Scientist: The target is an ABM domain-containing protein from Pseudomonadota: MAKVFLDGYIDVTEDRLEAVKAALPEHIALTRAEPGCLSFNVEACPTVAGRFLVSEVFVDKASFDAHQQRTKASNWFTVTQGITRDYTIRA

The starting design is a 69-residue minibinder: SEEEYAGLSEKEKIRIVRERFKELKKIAAEMTLEEKIEGLEEIKAVLGKNYTPKEQKLVNEVLNFFLPQ

The two are predicted to dock like this:
Amino acid sequence: MAKVFLDGYIDVTEDRLEAVKAALPEHIALTRAEPGCLSFNVEACPTVAGRFLVSEVFVDKASFDAHQQRTKASNWFTVTQGITRDYTIRA
Amino acid sequence: SEEEYAGLSEKEKIRIVRERFKELKKIAAEMTLEEKIEGLEEIKAVLGKNYTPKEQKLVNEVLNFFLPQ
């Protein structure tokens, strides 16, 4: 089964930064604990204010889909509703 | 194709994308990753390369549904 790679970013407006930063550590910990998560990094972009760089690797498509389902039920989903995203997926 | 939708107003593009998004949501549980990627690319093709603020909000809504990460 082919690994799934996702790279991209989110852009968080100033009024939402505190909430996103507060929610991020739990989201990272829970995602990294998922059986098929090989790598999950979300880091503040050093050059663009409010941007977080996203890099993910999952062992297969089923694990990637399970991550989407868990995320939809999480606090992270609530906190990040409507935030600008741009991702590239390689599978 | 992006050329197919060139010349449509913002309102018309948004209407088309909302109708397509509605249909994709109905079958989302059965979609493969490849089908989700194709559906997203179709939606982006309707809107073109430079999103207006309203179009960006719609793209955010679509991505949040399919790829919340």
């Amino acid at each position: 089964m082919a690994k799934v790679f996702l790279d991209g970013y989110i852009d968080v407006t100033e009024d939402r930064l505190e909430a996103v930063k507060a929610a991020l550590p739990e989201h990272i910990a829970l995602t990294r604990a998922e059986p098929g998560c090989l790598s999950f990094n979300v880091e503040a972009c050093p050059t663009v204010a409010g941007r977080f760089l996203v890099s993910e690797v999952f062992v297969d498509k089923a694990s990637f889909d399970a991550h989407q389902q868990r995320t939809k039920a999480s606090n992270w989903f609530t906190v990040t509703q409507g935030i600008t995203r741009d991702y590239t997926i390689r599978a | 194709s992006e050329e197919e939708y060139a010349g449509l107003s913002e309102k018309e593009k948004i209407r088309i994308v909302r109708e397509r998004f509605k249909e994709l949501k109905k079958i989302a549980a059965e979609m493969t990753l490849e089908e989700k990627i194709e559906g997203l690319e179709e939606i982006k093709a309707v809107l073109g390369k430079n999103y207006t603020p309203k179009e960006q909000k719609l793209v955010n809504e679509v991505l949040n549904f399919f790829l919340p990460q």

Where do they meet?

Colleague: Binder helices 3 and 4 lie against a target surface that includes K61 and F64 in a helix and R85 through I89 in a strand. The binder's C-terminal loop reaches toward target H27, H67 and Y87. All the structures and binding effects here are computed, not measured.

Scientist: What does I37W+K44V do in binder helix 3?

Colleague: Predicted binding is much weaker. Originally, I37 rests against target I89, while K44 only grazes target D86. The variant cannot be placed reliably on the target, and this pair cannot tell us which substitution is responsible. The start remains the working design, our basis for comparison.

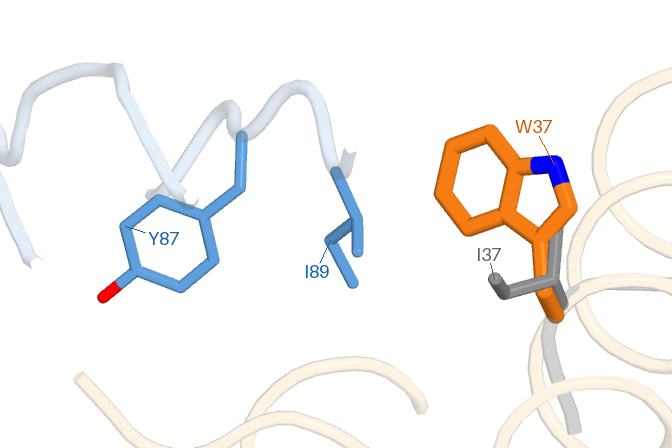
I37W is overlaid on the earlier pose near target Y87 and I89, with the old side chain gray, the new one orange and target residues blue. Only one of the repeated predictions is pictured each time, with dashes for its possible hydrogen bonds; a bond that most other predictions lack is treated as absent in the text.

Scientist: And V59F, in binder helix 4?

Colleague: The modelled interaction gets stronger. Neither valine nor phenylalanine holds a steady contact with the target at this stage, so the contacts do not explain the gain. V59F joins the working design.

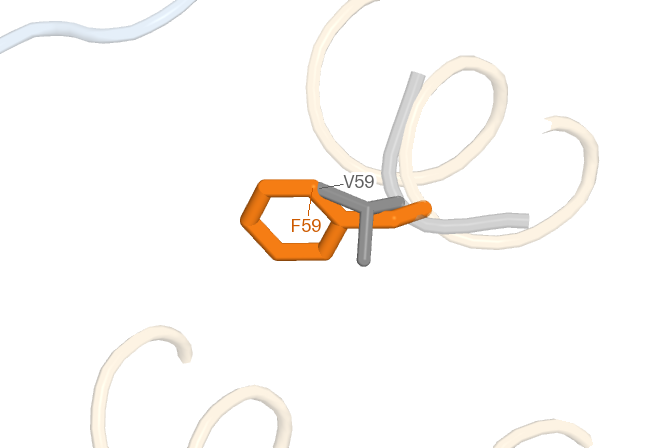
V59F is shown with no target residue near enough to draw.

Scientist: What about L63D+F65A in the same helix?

Colleague: That makes predicted binding much weaker. L63 lies against target R85, and the F65 backbone hydrogen-bonds to target K72, whereas the variant has no dependable pose. Removing two hydrophobic side chains may cost packing at the interface or within the binder. Neither substitution is kept.

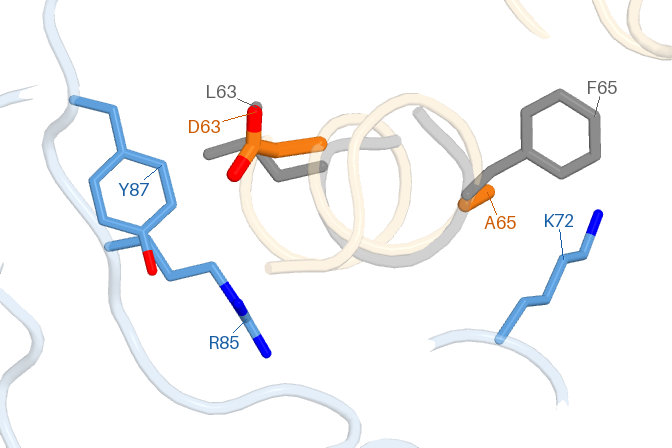
L63D+F65A is shown with target K72, R85 and Y87.

Scientist: How does Y51R+L67F fare, with both positions in binder loops?

Colleague: Predicted binding is much stronger, and both enter the working design. Y51 has no steady partner, but R51 forms a salt bridge with target D86. F67 covers target F64 and I89, as leucine does. Binder K44 also engages, pairing with target D86 and hydrogen-bonding to T88 and the Y87 backbone, although binder N60, F65 and P68 give up contacts. Positive charge near the acidic D86 and a larger hydrophobic side chain could both help, but their shares are not separable here.

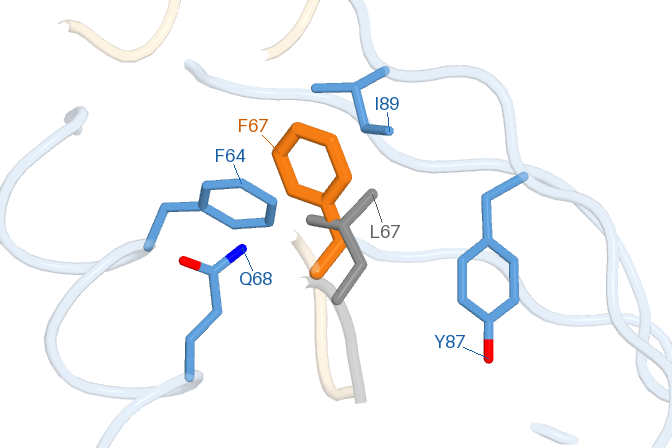
L67F is shown with target F64, Q68, Y87 and I89.

Scientist: What happens with I37W alone?

Colleague: The modelled interaction gets much weaker, so I37 stays. Isoleucine fits against target I89, while tryptophan leaves no convincing bound arrangement, probably because its rings need too much room. This substitution could also be enough to explain the result for I37W+K44V.

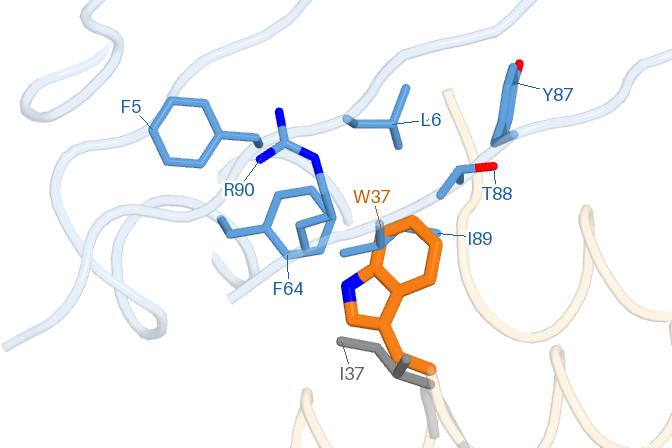
I37W is overlaid on the earlier pose among target residues including L6, F64 and I89.

Scientist: What does reversing a charge with K44E do?

Colleague: Predicted binding is weaker. Lysine's salt bridge to target D86 and its hydrogen bonds to Y87 and T88 disappear, and glutamate finds no lasting partner. Binder R51 loses its bridge too. A negative charge probably suits the neighbourhood of D86 poorly, and it cannot replace lysine as a hydrogen-bond donor. K44 is retained.

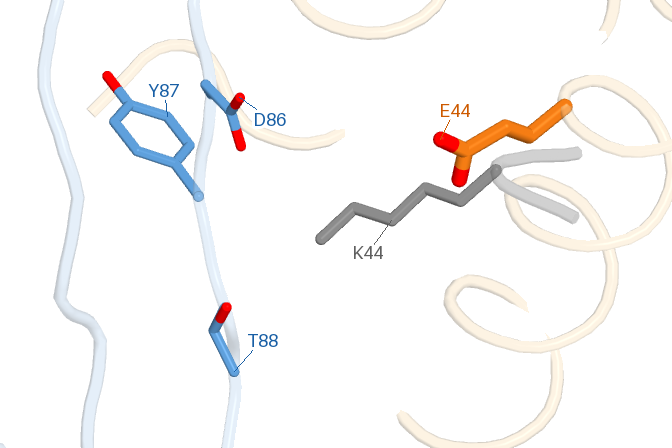
K44E is shown beside target D86, Y87 and T88.

Scientist: And L33R+L63S, spanning binder helices 3 and 4?

Colleague: Predicted binding becomes much weaker, and both leucines stay. L33 nestles against target V4, K61 and F64, while L63 lies along target R85, D86 and Y87. With polar replacements, the binder has no reliable placement. Lost hydrophobic packing is a plausible cause, as is arginine's charge near target K61, but neither substitution is isolated.

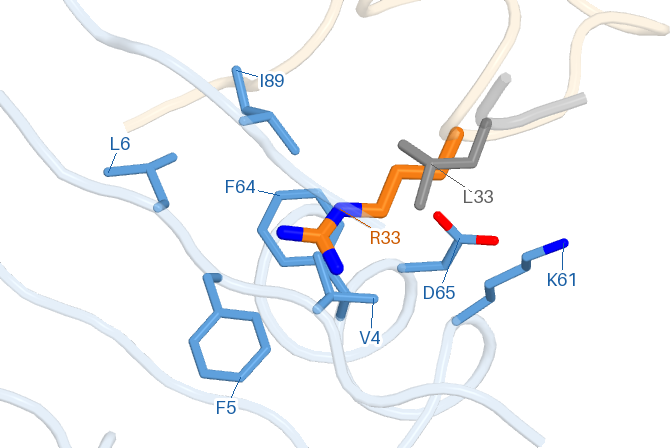
L33R is overlaid on the earlier pose near target residues including V4, K61 and F64.

Scientist: How about L33Y?

Colleague: The modelled interaction gets weaker. Tyrosine still touches target K61 and F64 and adds a hydrogen bond to D65, but loses leucine's contact with V4. Binder F67 also comes off target F64. The larger ring seems to disturb packing more than the new bond repays, so L33 stays.

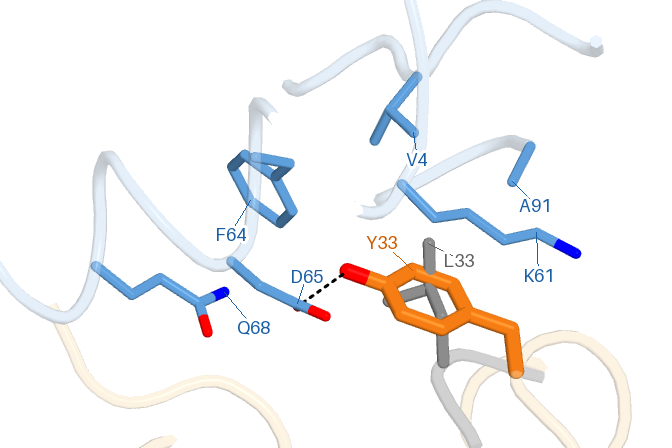
L33Y is shown with target residues including V4, K61, F64 and D65.

Scientist: What comes of E34D, also in helix 3?

Colleague: Predicted binding is much weaker, and E34 is kept. Both acids form a salt bridge with target K61, so that contact does not explain the drop. Elsewhere, binder L63 leaves target D86 and binder N64 loses its hydrogen bond to target R85, while other contacts appear. Perhaps the shorter side chain shifts the binder to reach its partner.

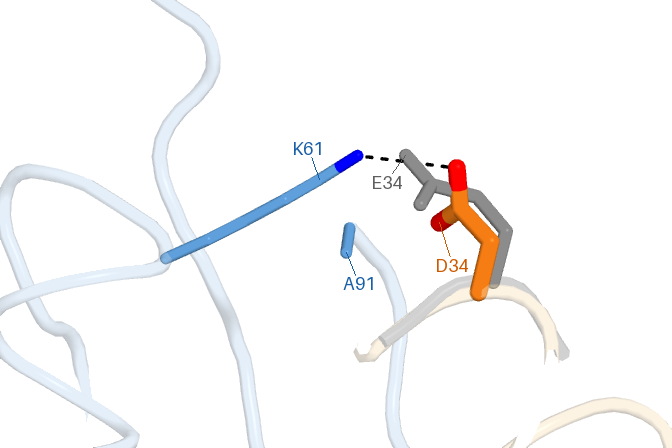
E34D is shown with target K61 and A91.

Scientist: And N60V in helix 4?

Colleague: It makes the modelled interaction much weaker. Asparagine touches target T84 and hydrogen-bonds to the R85 backbone. Valine rests against target G82 and T84, but its side chain cannot make that bond. The exposed strand backbone likely favors a polar partner, and the working design keeps N60.

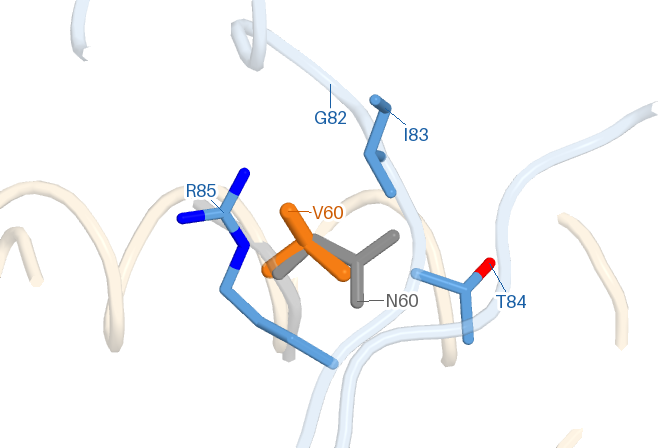
N60V is shown with target G82, I83, T84 and R85.

Scientist: What is the result of K44L?

Colleague: Predicted binding is much weaker, with no trustworthy pose. Leucine can supply neither the salt bridge to target D86 nor the hydrogen bonds to Y87 and T88. Taken with K44E, this suggests that lysine's charged, hydrogen-donating tip matters, beyond simply avoiding repulsion. K44 stays.

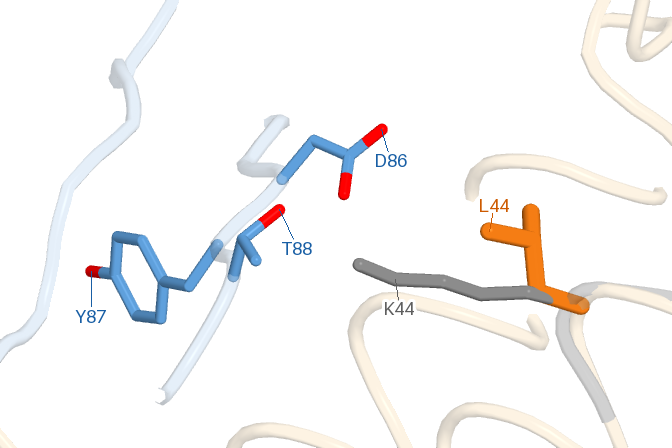
K44L is overlaid on the earlier pose beside target D86, Y87 and T88.

Scientist: What about Q69F, at the binder's C-terminus?

Colleague: The modelled interaction gets much stronger. Glutamine lies against target L6, E56, F64 and Y87. Phenylalanine keeps Y87 and reaches target I10, V54 and W76, while its backbone still hydrogen-bonds to target H27 and H67. Burying a nonpolar ring in this hydrophobic pocket probably drives the gain, even though binder K44 loses its salt bridge. Q69F joins the working design.

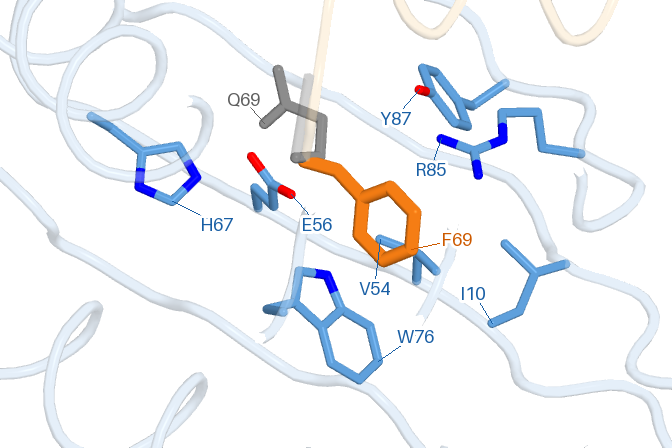
Q69F is shown among target residues including I10, V54, W76 and Y87.

Scientist: How does F67V compare?

Colleague: Predicted binding is weaker, so F67 remains. Valine preserves the contacts with target F64 and I89 and the backbone hydrogen bond to Y87, and also leans on Y87. Those partners alone do not explain the loss, but the smaller side chain may fill the space less completely.

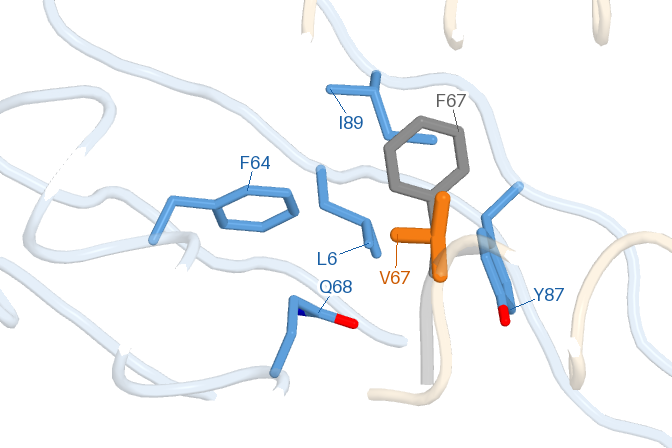
F67V is shown with target residues including F64, Y87 and I89.

Scientist: And Q56H+L63W in helix 4?

Colleague: Together they make predicted binding much weaker, and neither is adopted. Q56 touches target T84 and hydrogen-bonds to the R85 backbone, while L63 lies along the same strand. No credible pose emerges for the variant. Histidine may miss the bond, or tryptophan may crowd the strand; either could be responsible.

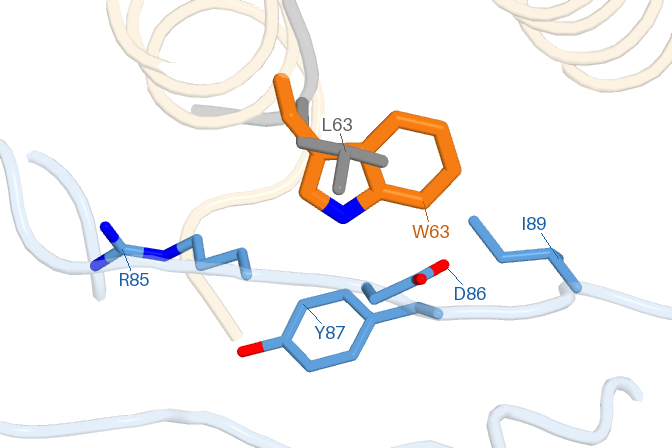
L63W is shown with target R85, D86, Y87 and I89.

Scientist: What does F69I do?

Colleague: Predicted binding is about the same. Isoleucine trades target I10 and W76 for L6 and E56, keeping V54, Y87 and the backbone bonds to the histidines. This suggests that the pocket needs a hydrophobic occupant, though not necessarily an aromatic one. The working design keeps F69.

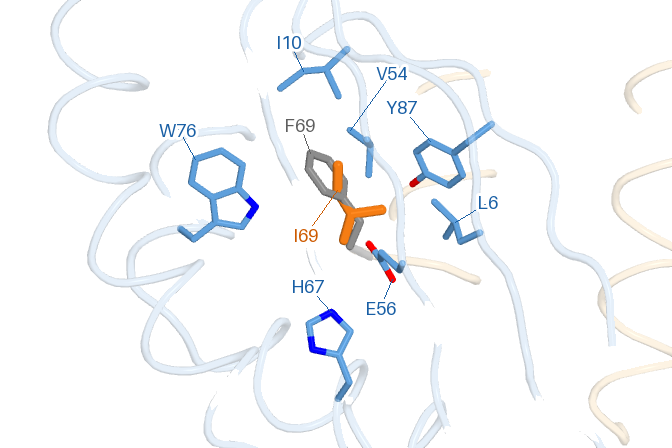
F69I is shown among target residues including L6, I10, V54 and Y87.

Scientist: What about R51G?

Colleague: The modelled interaction gets much weaker, so R51 stays. Glycine loses the salt bridge to target D86 and makes no steady contact in its place. Binder K44 also loses its hydrogen bonds to the strand. Arginine may hold this region in position, and glycine may additionally loosen the loop.

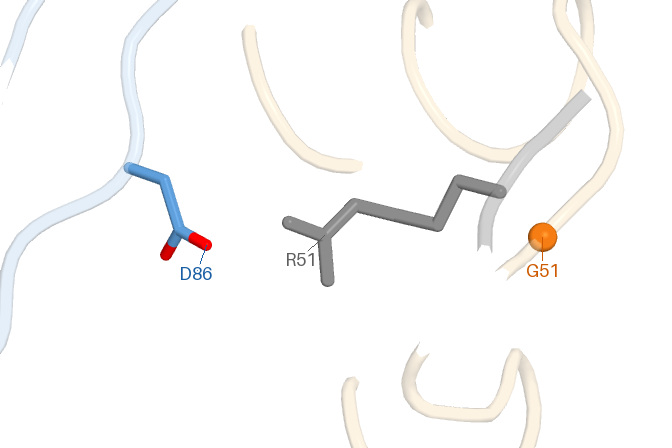
R51G is shown with target D86.

Scientist: And F69Y?

Colleague: Predicted binding is much weaker. Tyrosine touches target T71 and Y87, losing I10, V54 and W76 along with the backbone bonds to H27 and H67. Since phenylalanine and isoleucine both suit the pocket, the likely obstacle is the added hydroxyl, through its polarity or extra length. F69 is retained.

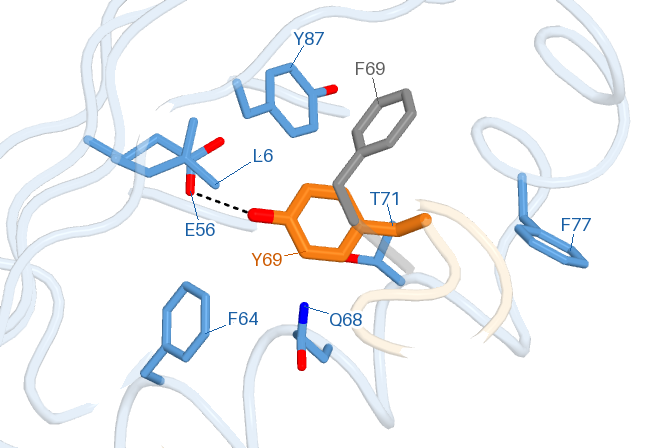
F69Y is shown with the old binder laid onto the new pose, near target residues including T71, F77 and Y87.

Scientist: Which design comes out best overall?

Colleague: The one carrying Y51R+V59F+L67F+Q69F: SEEEYAGLSEKEKIRIVRERFKELKKIAAEMTLEEKIEGLEEIKAVLGKNRTPKEQKLFNEVLNFFFPF

Its predicted binding is much stronger than the start's, and its interface is modelled with confidence. In this complex, binder F59 does rest against target D86.

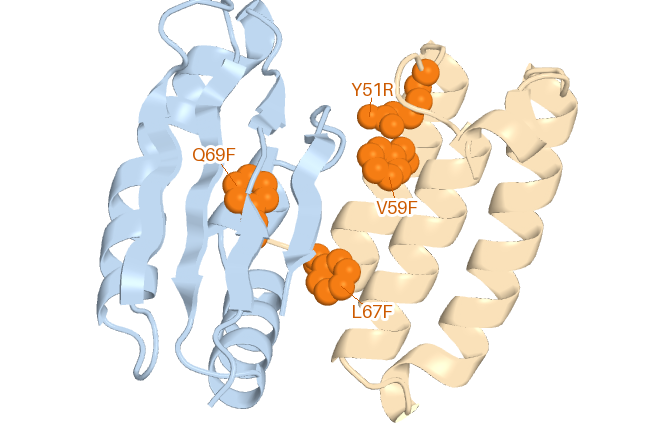
The final complex shows the target in pale blue and the binder in pale orange, with side chains that differ from the start as orange spheres.

Scientist: So what does this target want from a binder?

Colleague: The predictions favor a hydrophobic binder tail, with phenylalanine or isoleucine at 69 in the pocket around target V54 and Y87, and phenylalanine over valine at 67 against target F64 and I89. Along the target strand, they favor charge and hydrogen bonding: binder R51 paired with D86, binder K44 bonding to Y87 and T88, and binder N60 meeting the R85 backbone. In helix 3, they prefer the moderate aliphatic bulk of L33 and I37, and the reach of E34 toward target K61.

They disfavor large aromatics at binder positions 33 and 37, aspartate at 34, glutamate or leucine at 44, glycine at 51, valine at 60, and glutamine or tyrosine at 69. Keeping binder Q56, L63 and F65 also looks prudent, though that evidence comes only from paired substitutions.